# Editing a minibinder against a Dyadobacter glyoxalase

Our target was a glyoxalase from Dyadobacter.

Target sequence: MSENTEILLSLRPVIETEPAINPSEKFQNETLRPILKFQNDTLIRVVRQYAFNRKTKLSQLTEADKKLYITNVLRQDIKLHSLLKGIVIGHFTEEEWLIYIAHEADVNRRISNLILQRLLSNLAEL

Starting minibinder: EEEEEESEEDEEEYQDMLDFAEDFFDNDKEFKKQLAKAEKKAGGSKSKKKLMKEILELVIEKQENQ

The predicted pose of the binder on its target:
């Protein structure tokens, strides 16, 4: 195991998950979810700063309007969406990178789903 | 309800919304069923903006139920 691999894996919290049915769920549960939990605050800071720079006062929106805003900016701003995905992808070990490029469309879809789910679960911090 | 005139820009944005939303559903069949529900909730409106809001709400609901 390379030194970089050992460091990256050491950052990841232990998460209880249900047994994976297939390799895609295994990757999601063992790689993506721990990385997202580790980077939870970073994802929130990025979205808060994005809104601040565009003069959107997130704290003044209703809960329903926050959900619509967050979901829609992920669609509208490819730079924002790519930045958020990059935070996750940047934590991949070499082995995980190889899995990613072999299943790029599926892994990208799962990353986007998990990012949105996490942001919607943290509306109080936005 | 008033008819709204669609622009080329509105049609492109609607297509972008569909491409985005599709990734959040388990498969194409599920997505098309949910899209039909959104169209019904929009009351057959020609306004893509109203339909896009309904689609965003479906995506949000899907994520909150996982």
């Amino acid at each position: 195991m390379s030194e970089n691999t050992e460091i990256l894996l050491s950052l990841r919290p232990v998460i209880e998950t249900e047994p994976a049915i297939n390799p895609s769920e295994k990757f999601q549960n063992e790689t993506l979810r721990p990385i997202l939990k580790f980077q939870n605050d970073t994802l929130i800071r990025v979205v808060r700063q994005y809104a601040f720079n565009r003069k959107t006062k997130l704290s003044q929106l209703t809960e329903a309007d926050k959900k619509l805003y967050i979901t829609n900016v992920l669609r509208q701003d490819i730079k924002l969406h790519s930045l958020l995905k990059g935070i996750v992808i940047g934590h991949f070990t070499e082995e995980e990178w190889l899995i990613y490029i072999a299943h790029e469309a599926d892994v990208n879809r799962r990353i986007s789903n998990l990012i949105l789910q996490r942001l919607l679960s943290n509306l109080a911090e936005l | 309800e008033e008819e709204e005139e669609e622009s080329e820009e509105d049609e492109e944005e609607y297509q972008d919304m569909l491409d985005f939303a599709e990734d959040f559903f388990d498969n194409d069949k599920e997505f098309k069923k949910q899209l039909a529900k959104a169209e019904k909730k929009a009351g057959g409106s020609k306004s893509k903006k109203k339909l896009m809001k309904e689609i965003l709400e479906l995506v949000i609901e899907k994520q909150e139920n996982q």

Every structure and binding outcome here was computed, not measured.

## 1. Glu13→Thr/Leu56→Asn

We began with two binder residues: Glu13, salt-bridged to the target's Arg75, and Leu56, resting against its Leu68, Thr71 and Asn72. Introducing Glu13→Thr/Leu56→Asn gave a large decline in predicted binding, with no reliable pose. Losing either the charge or the hydrophobic contact could have been responsible. We kept the start as our working design.

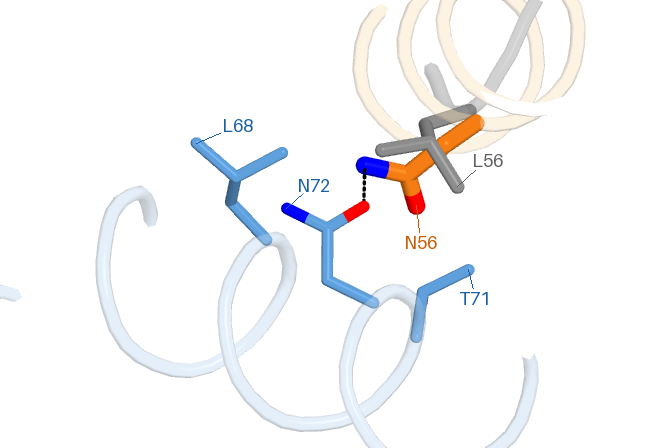
Leu56→Asn beside Leu68, Thr71 and Asn72, with the old side chain gray, the new one orange and target residues blue. These views use one predicted model apiece and draw its polar contacts as dashes; the text counts only contacts that most of the models share.

## 2. Phe20→Leu/Phe24→Leu

Next came two aromatic rings in helix 1. Phe20 lay against the target's Thr71, Leu74 and Arg75, and Phe24 against its Asn113 and Leu116. The computed verdict on Phe20→Leu/Phe24→Leu was strongly detrimental. The binder could not be placed with confidence, perhaps because two leucines filled less space than the rings had.

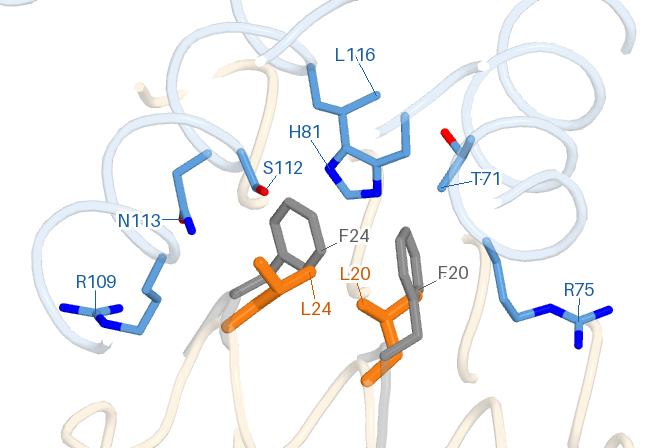
Phe20→Leu/Phe24→Leu, overlaid on the earlier pose, near target residues including Thr71, Arg75, Asn113 and Leu116.

## 3. Phe24→Leu/Gln63→Ile

Here the same Phe24 edit came with one in helix 3, where Gln63 hydrogen-bonded to the target's Asn113 and Gln117 and touched its Leu116 and Leu120. For Phe24→Leu/Gln63→Ile, expected binding was on par with the working design's, so we carried neither forward.

Leu24 touched the target's Ser112 and Leu116, and Ile63 nestled against its Asn113, Leu116, Gln117 and Leu120. Elsewhere, the binder's Asp23 lost its backbone hydrogen bonds. Gains and losses may have cancelled.

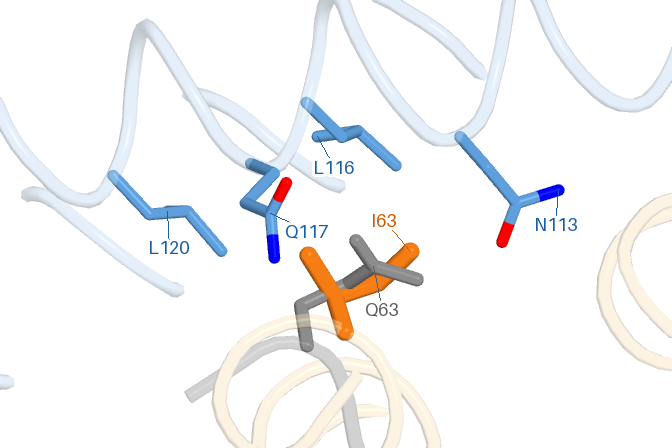
Gln63→Ile among the target's Asn113, Leu116, Gln117 and Leu120.

## 4. Phe24→Leu/Ile60→Leu

Ile60, in helix 3, contacted the target's Lys67, Leu68 and Thr71. The modelled effect of Phe24→Leu/Ile60→Leu on target engagement was a steep reduction.

Leu60 reached the target's Leu120 but left Leu68 and Thr71, while Leu24 slipped off Leu116. The binder's Phe20 also lost its hold on the target's Thr71 and Leu74. Isoleucine's branching may have suited this surface better, though the pair could not establish that.

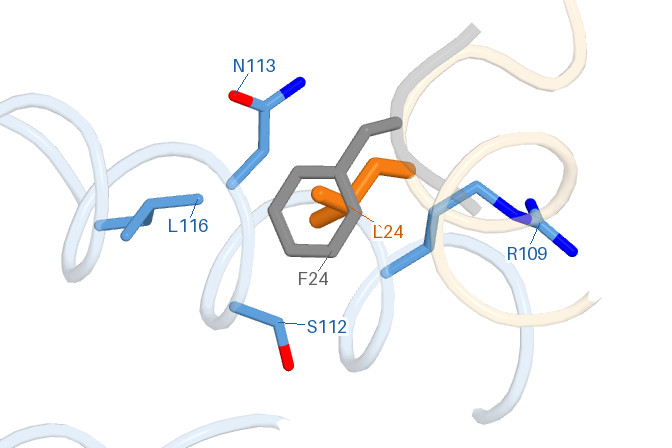
Phe24→Leu near the target's Arg109, Ser112, Asn113 and Leu116.

## 5. Ser7→Thr

Ser7 sat in a binder loop with no lasting target contact. Introducing Ser7→Thr produced no real shift in predicted binding. Threonine stayed clear of the target too, so its extra methyl group presumably had nothing to meet. We kept serine.

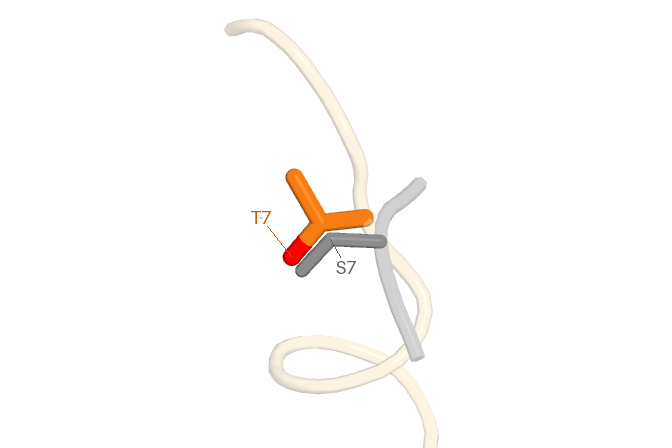
Ser7→Thr, with no target residue close enough to draw.

## 6. Glu13→Asp/Glu64→Trp

Both glutamates formed salt bridges, Glu13 with the target's Arg75 and Glu64 with its Lys67. The computed verdict on Glu13→Asp/Glu64→Trp was severely detrimental, and no dependable pose emerged. Aspartate kept the charge on a shorter arm, whereas tryptophan traded it for bulk. That made tryptophan the likelier suspect, without proving it.

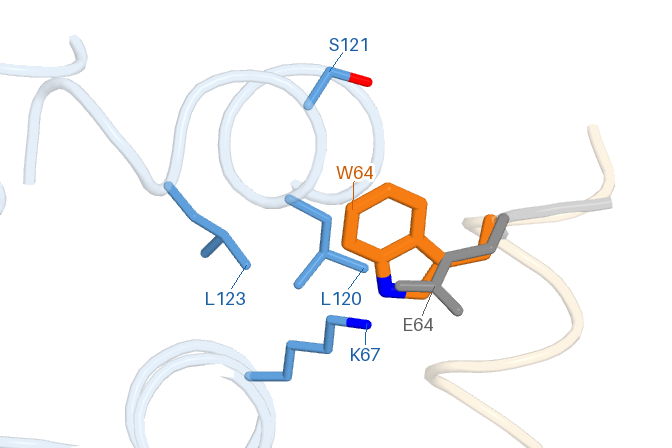
Glu64→Trp, overlaid on the earlier pose, near the target's Lys67, Leu120, Ser121 and Leu123.

## 7. Asp23→Tyr

Asp23, in helix 1, leaned on the target's Arg109 and made backbone hydrogen bonds to it and to Asn113. For Asp23→Tyr, expected binding was far weaker than the working design's. With no trustworthy pose, we could only infer that a large neutral ring fitted beside the arginine less well than a small acid.

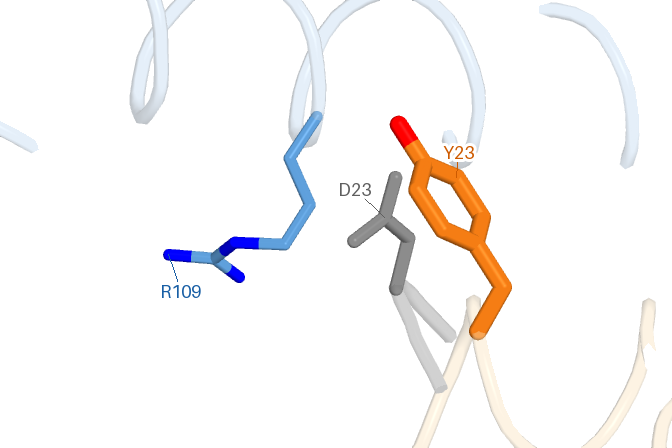
Asp23→Tyr beside the target's Arg109.

## 8. Phe24→Leu

Now we saw Phe24→Leu alone, replacing the ring that touched the target's Asn113 and Leu116. Modelled engagement was reduced.

Leu24 met the target's Ser112 and Asn113 but lost Leu116. The binder's Asp26 gained a salt bridge to the target's Arg109, while Phe20 came away from Thr71 and Leu74. In this background, the smaller side chain seemed to loosen helix 1's packing. The drop was milder than in steps 2 and 4, suggesting that Leu20 and Leu60 had carried costs of their own.

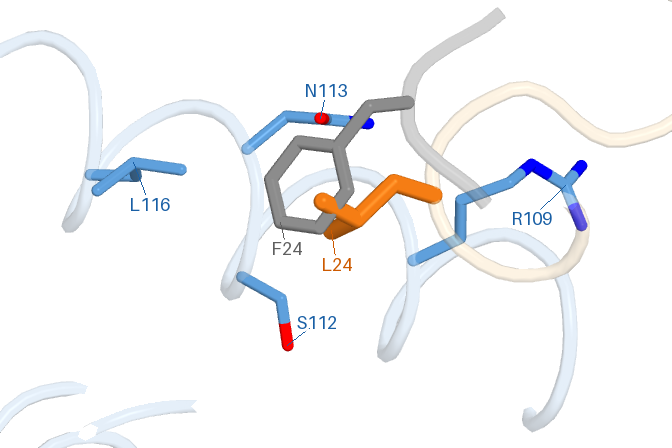
Phe24→Leu with the target's Arg109, Ser112, Asn113 and Leu116.

## 9. Asp26→Pro

In the working design, Asp26 occupied the loop after helix 1 and had no steady target partner. Introducing Asp26→Pro brought a sharp decline in predicted binding and left the pose uncertain. Lost contacts could not explain this. Proline restricts the backbone and may have distorted the turn.

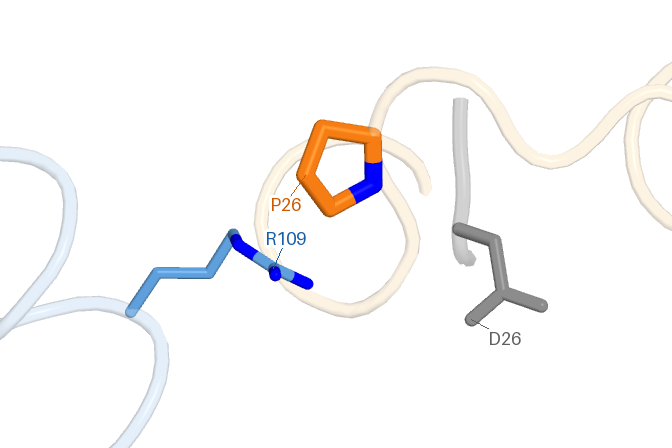
Asp26→Pro, overlaid on the earlier pose, near the target's Arg109.

## 10. Leu56→Ser

We returned to Leu56, the helix 3 residue against the target's Leu68, Thr71 and Asn72. The computed verdict on Leu56→Ser was heavily detrimental, again without a credible pose. Together with the asparagine in step 1, this suggested that polar side chains could not replace leucine's hydrophobic surface.

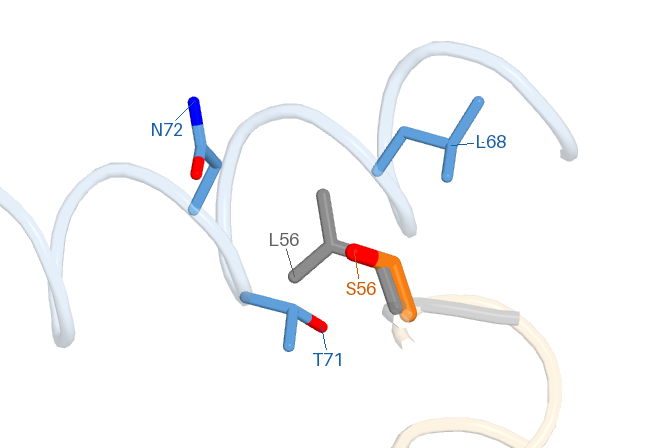
Leu56→Ser, overlaid on the earlier pose, beside the target's Leu68, Thr71 and Asn72.

## 11. Phe25→Gln/Gln63→Ser

Phe25 only grazed the target's Arg109, while Gln63 reached its Asn113, Leu116, Gln117 and Leu120. For Phe25→Gln/Gln63→Ser, expected binding fell far below the working design's.

Gln25 made no lasting contact. Ser63 kept the target's Leu116 and hydrogen-bonded to Gln117, but lost Asn113 and Leu120. The binder's Asp26 also approached the target's like-charged Asp106. Thinner packing and repulsion were both plausible causes, and we could not separate the edits.

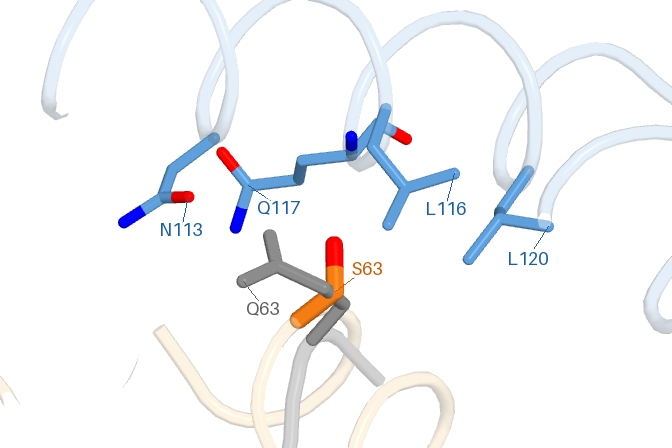
Gln63→Ser among the target's Asn113, Leu116, Gln117 and Leu120.

## 12. Gln63→Ile

On its own, Gln63→Ile removed the amide that hydrogen-bonded to the target's Asn113, next to Leu116 and Leu120. Modelled engagement improved, and this became the working design.

Ile63 fitted against the target's Asn113, Leu116, Gln117 and Leu120, and the binder's Ile60 now reached Leu120 too. Covering those leucines was apparently worth more than the hydrogen bond. In step 3, Leu24 had probably masked this gain.

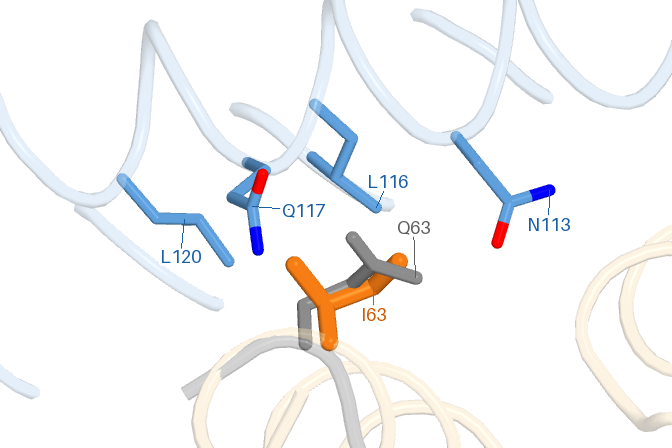
Gln63→Ile beside the target's Asn113, Leu116, Gln117 and Leu120.

## 13. Glu13→Asp

This edit shortened the acid paired with the target's Arg75. Introducing Glu13→Asp left predicted binding essentially unchanged, so we kept glutamate.

Asp13 preserved the salt bridge and added a backbone hydrogen bond to the same arginine. Either length seemed to serve, which pointed further toward Trp64 in step 6, although the background now differed.

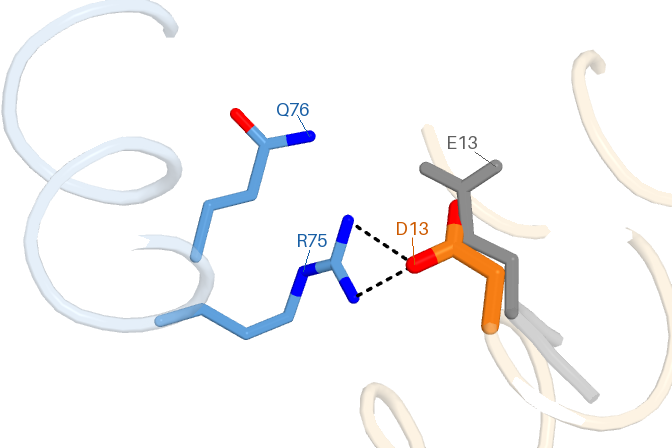
Glu13→Asp near the target's Arg75 and Gln76.

## 14. Met17→Ser/Phe24→Leu

Both edits fell in helix 1, where Met17 lay against the target's Arg75 and Phe24 against its Asn113 and Leu116. The computed verdict on Met17→Ser/Phe24→Leu was beneficial, and both joined Ile63 in the working design.

Ser17 merely brushed the target's Arg75, and Leu24 touched Ser112, with a backbone hydrogen bond to Asn113. The binder's Phe25 and Asp26 gained contact with the target's Asn113 and Arg109 respectively, while Phe20 lost Thr71 and Leu56 lost Leu68. Two smaller side chains may have let the helix settle differently. Leu24 had not helped before and Ser17 was never tried alone, so the credit belonged to the combination.

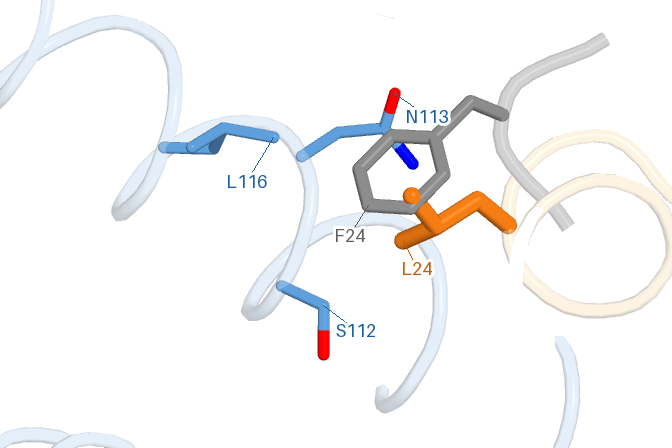
Phe24→Leu beside the target's Ser112, Asn113 and Leu116.

## 15. Val59→Ser

Val59, in helix 3, rested on the target's Thr71. For Val59→Ser, expected binding was weaker than the working design's. Ser59 had no steady contact, and the binder's Phe25 lost the target's Asn113. A new hydrogen bond from Glu13 to the target's Gln76 apparently could not make up for the lost packing.

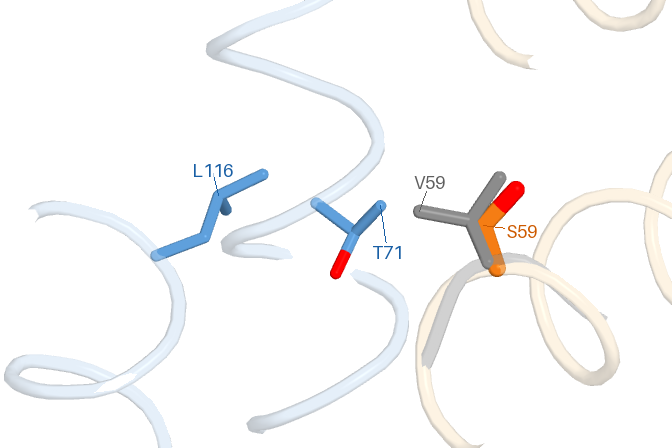
Val59→Ser near the target's Thr71 and Leu116.

## 16. Phe20→Arg/Lys53→Met

Phe20 now lay against the target's Leu74 and Arg75, and Lys53 against its Leu68. With Phe20→Arg/Lys53→Met, modelled engagement was greatly reduced, and no convincing pose remained. Arginine would have put a positive charge beside the target's Arg75, a plausible cause, though Met53 could have contributed.

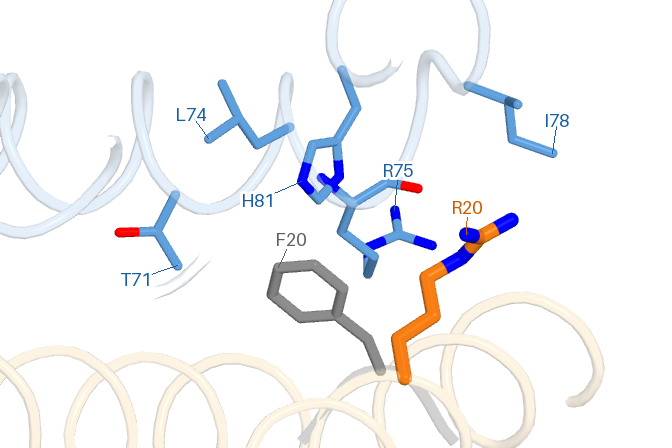
Phe20→Arg, overlaid on the earlier pose, near the target's Thr71, Leu74, Arg75, Ile78 and His81.

## What the predictions favored

The best design came from step 14 and carried Met17→Ser/Phe24→Leu/Gln63→Ile. It was predicted to bind better than the start, with a confidently modelled interface.

Final minibinder: EEEEEESEEDEEEYQDSLDFAEDLFDNDKEFKKQLAKAEKKAGGSKSKKKLMKEILELVIEKIENQ

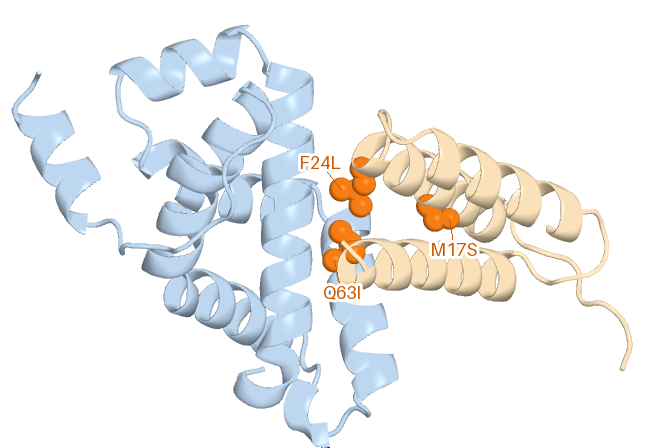
The final complex, with the target pale blue, the binder pale orange and side chains that differ from the start as orange spheres.

So what did this target want? The predictions favored a hydrophobic face on binder helix 3: Leu56 and Val59 over the target's Thr71, Ile60 against its Lys67, Leu68, Thr71 and Leu120, and Ile63 against its Leu116 and Leu120. On helix 1, they favored keeping the Phe20 ring against the target's Leu74 and Arg75, although it was only ever changed in paired edits. Leu24 was favored only alongside Ser17 and Ile63.

Around that core, the favored design kept acids facing the target's positive charges: Glu13 (or aspartate) and the untested Asp16 at Arg75, and Glu64 at Lys67. The predictions argued against small polar residues at binder positions 56 and 59, tyrosine at 23 and proline at 26. Less directly, they also discouraged arginine at 20, leucine at 20 or 60, serine at 63 and tryptophan at 64.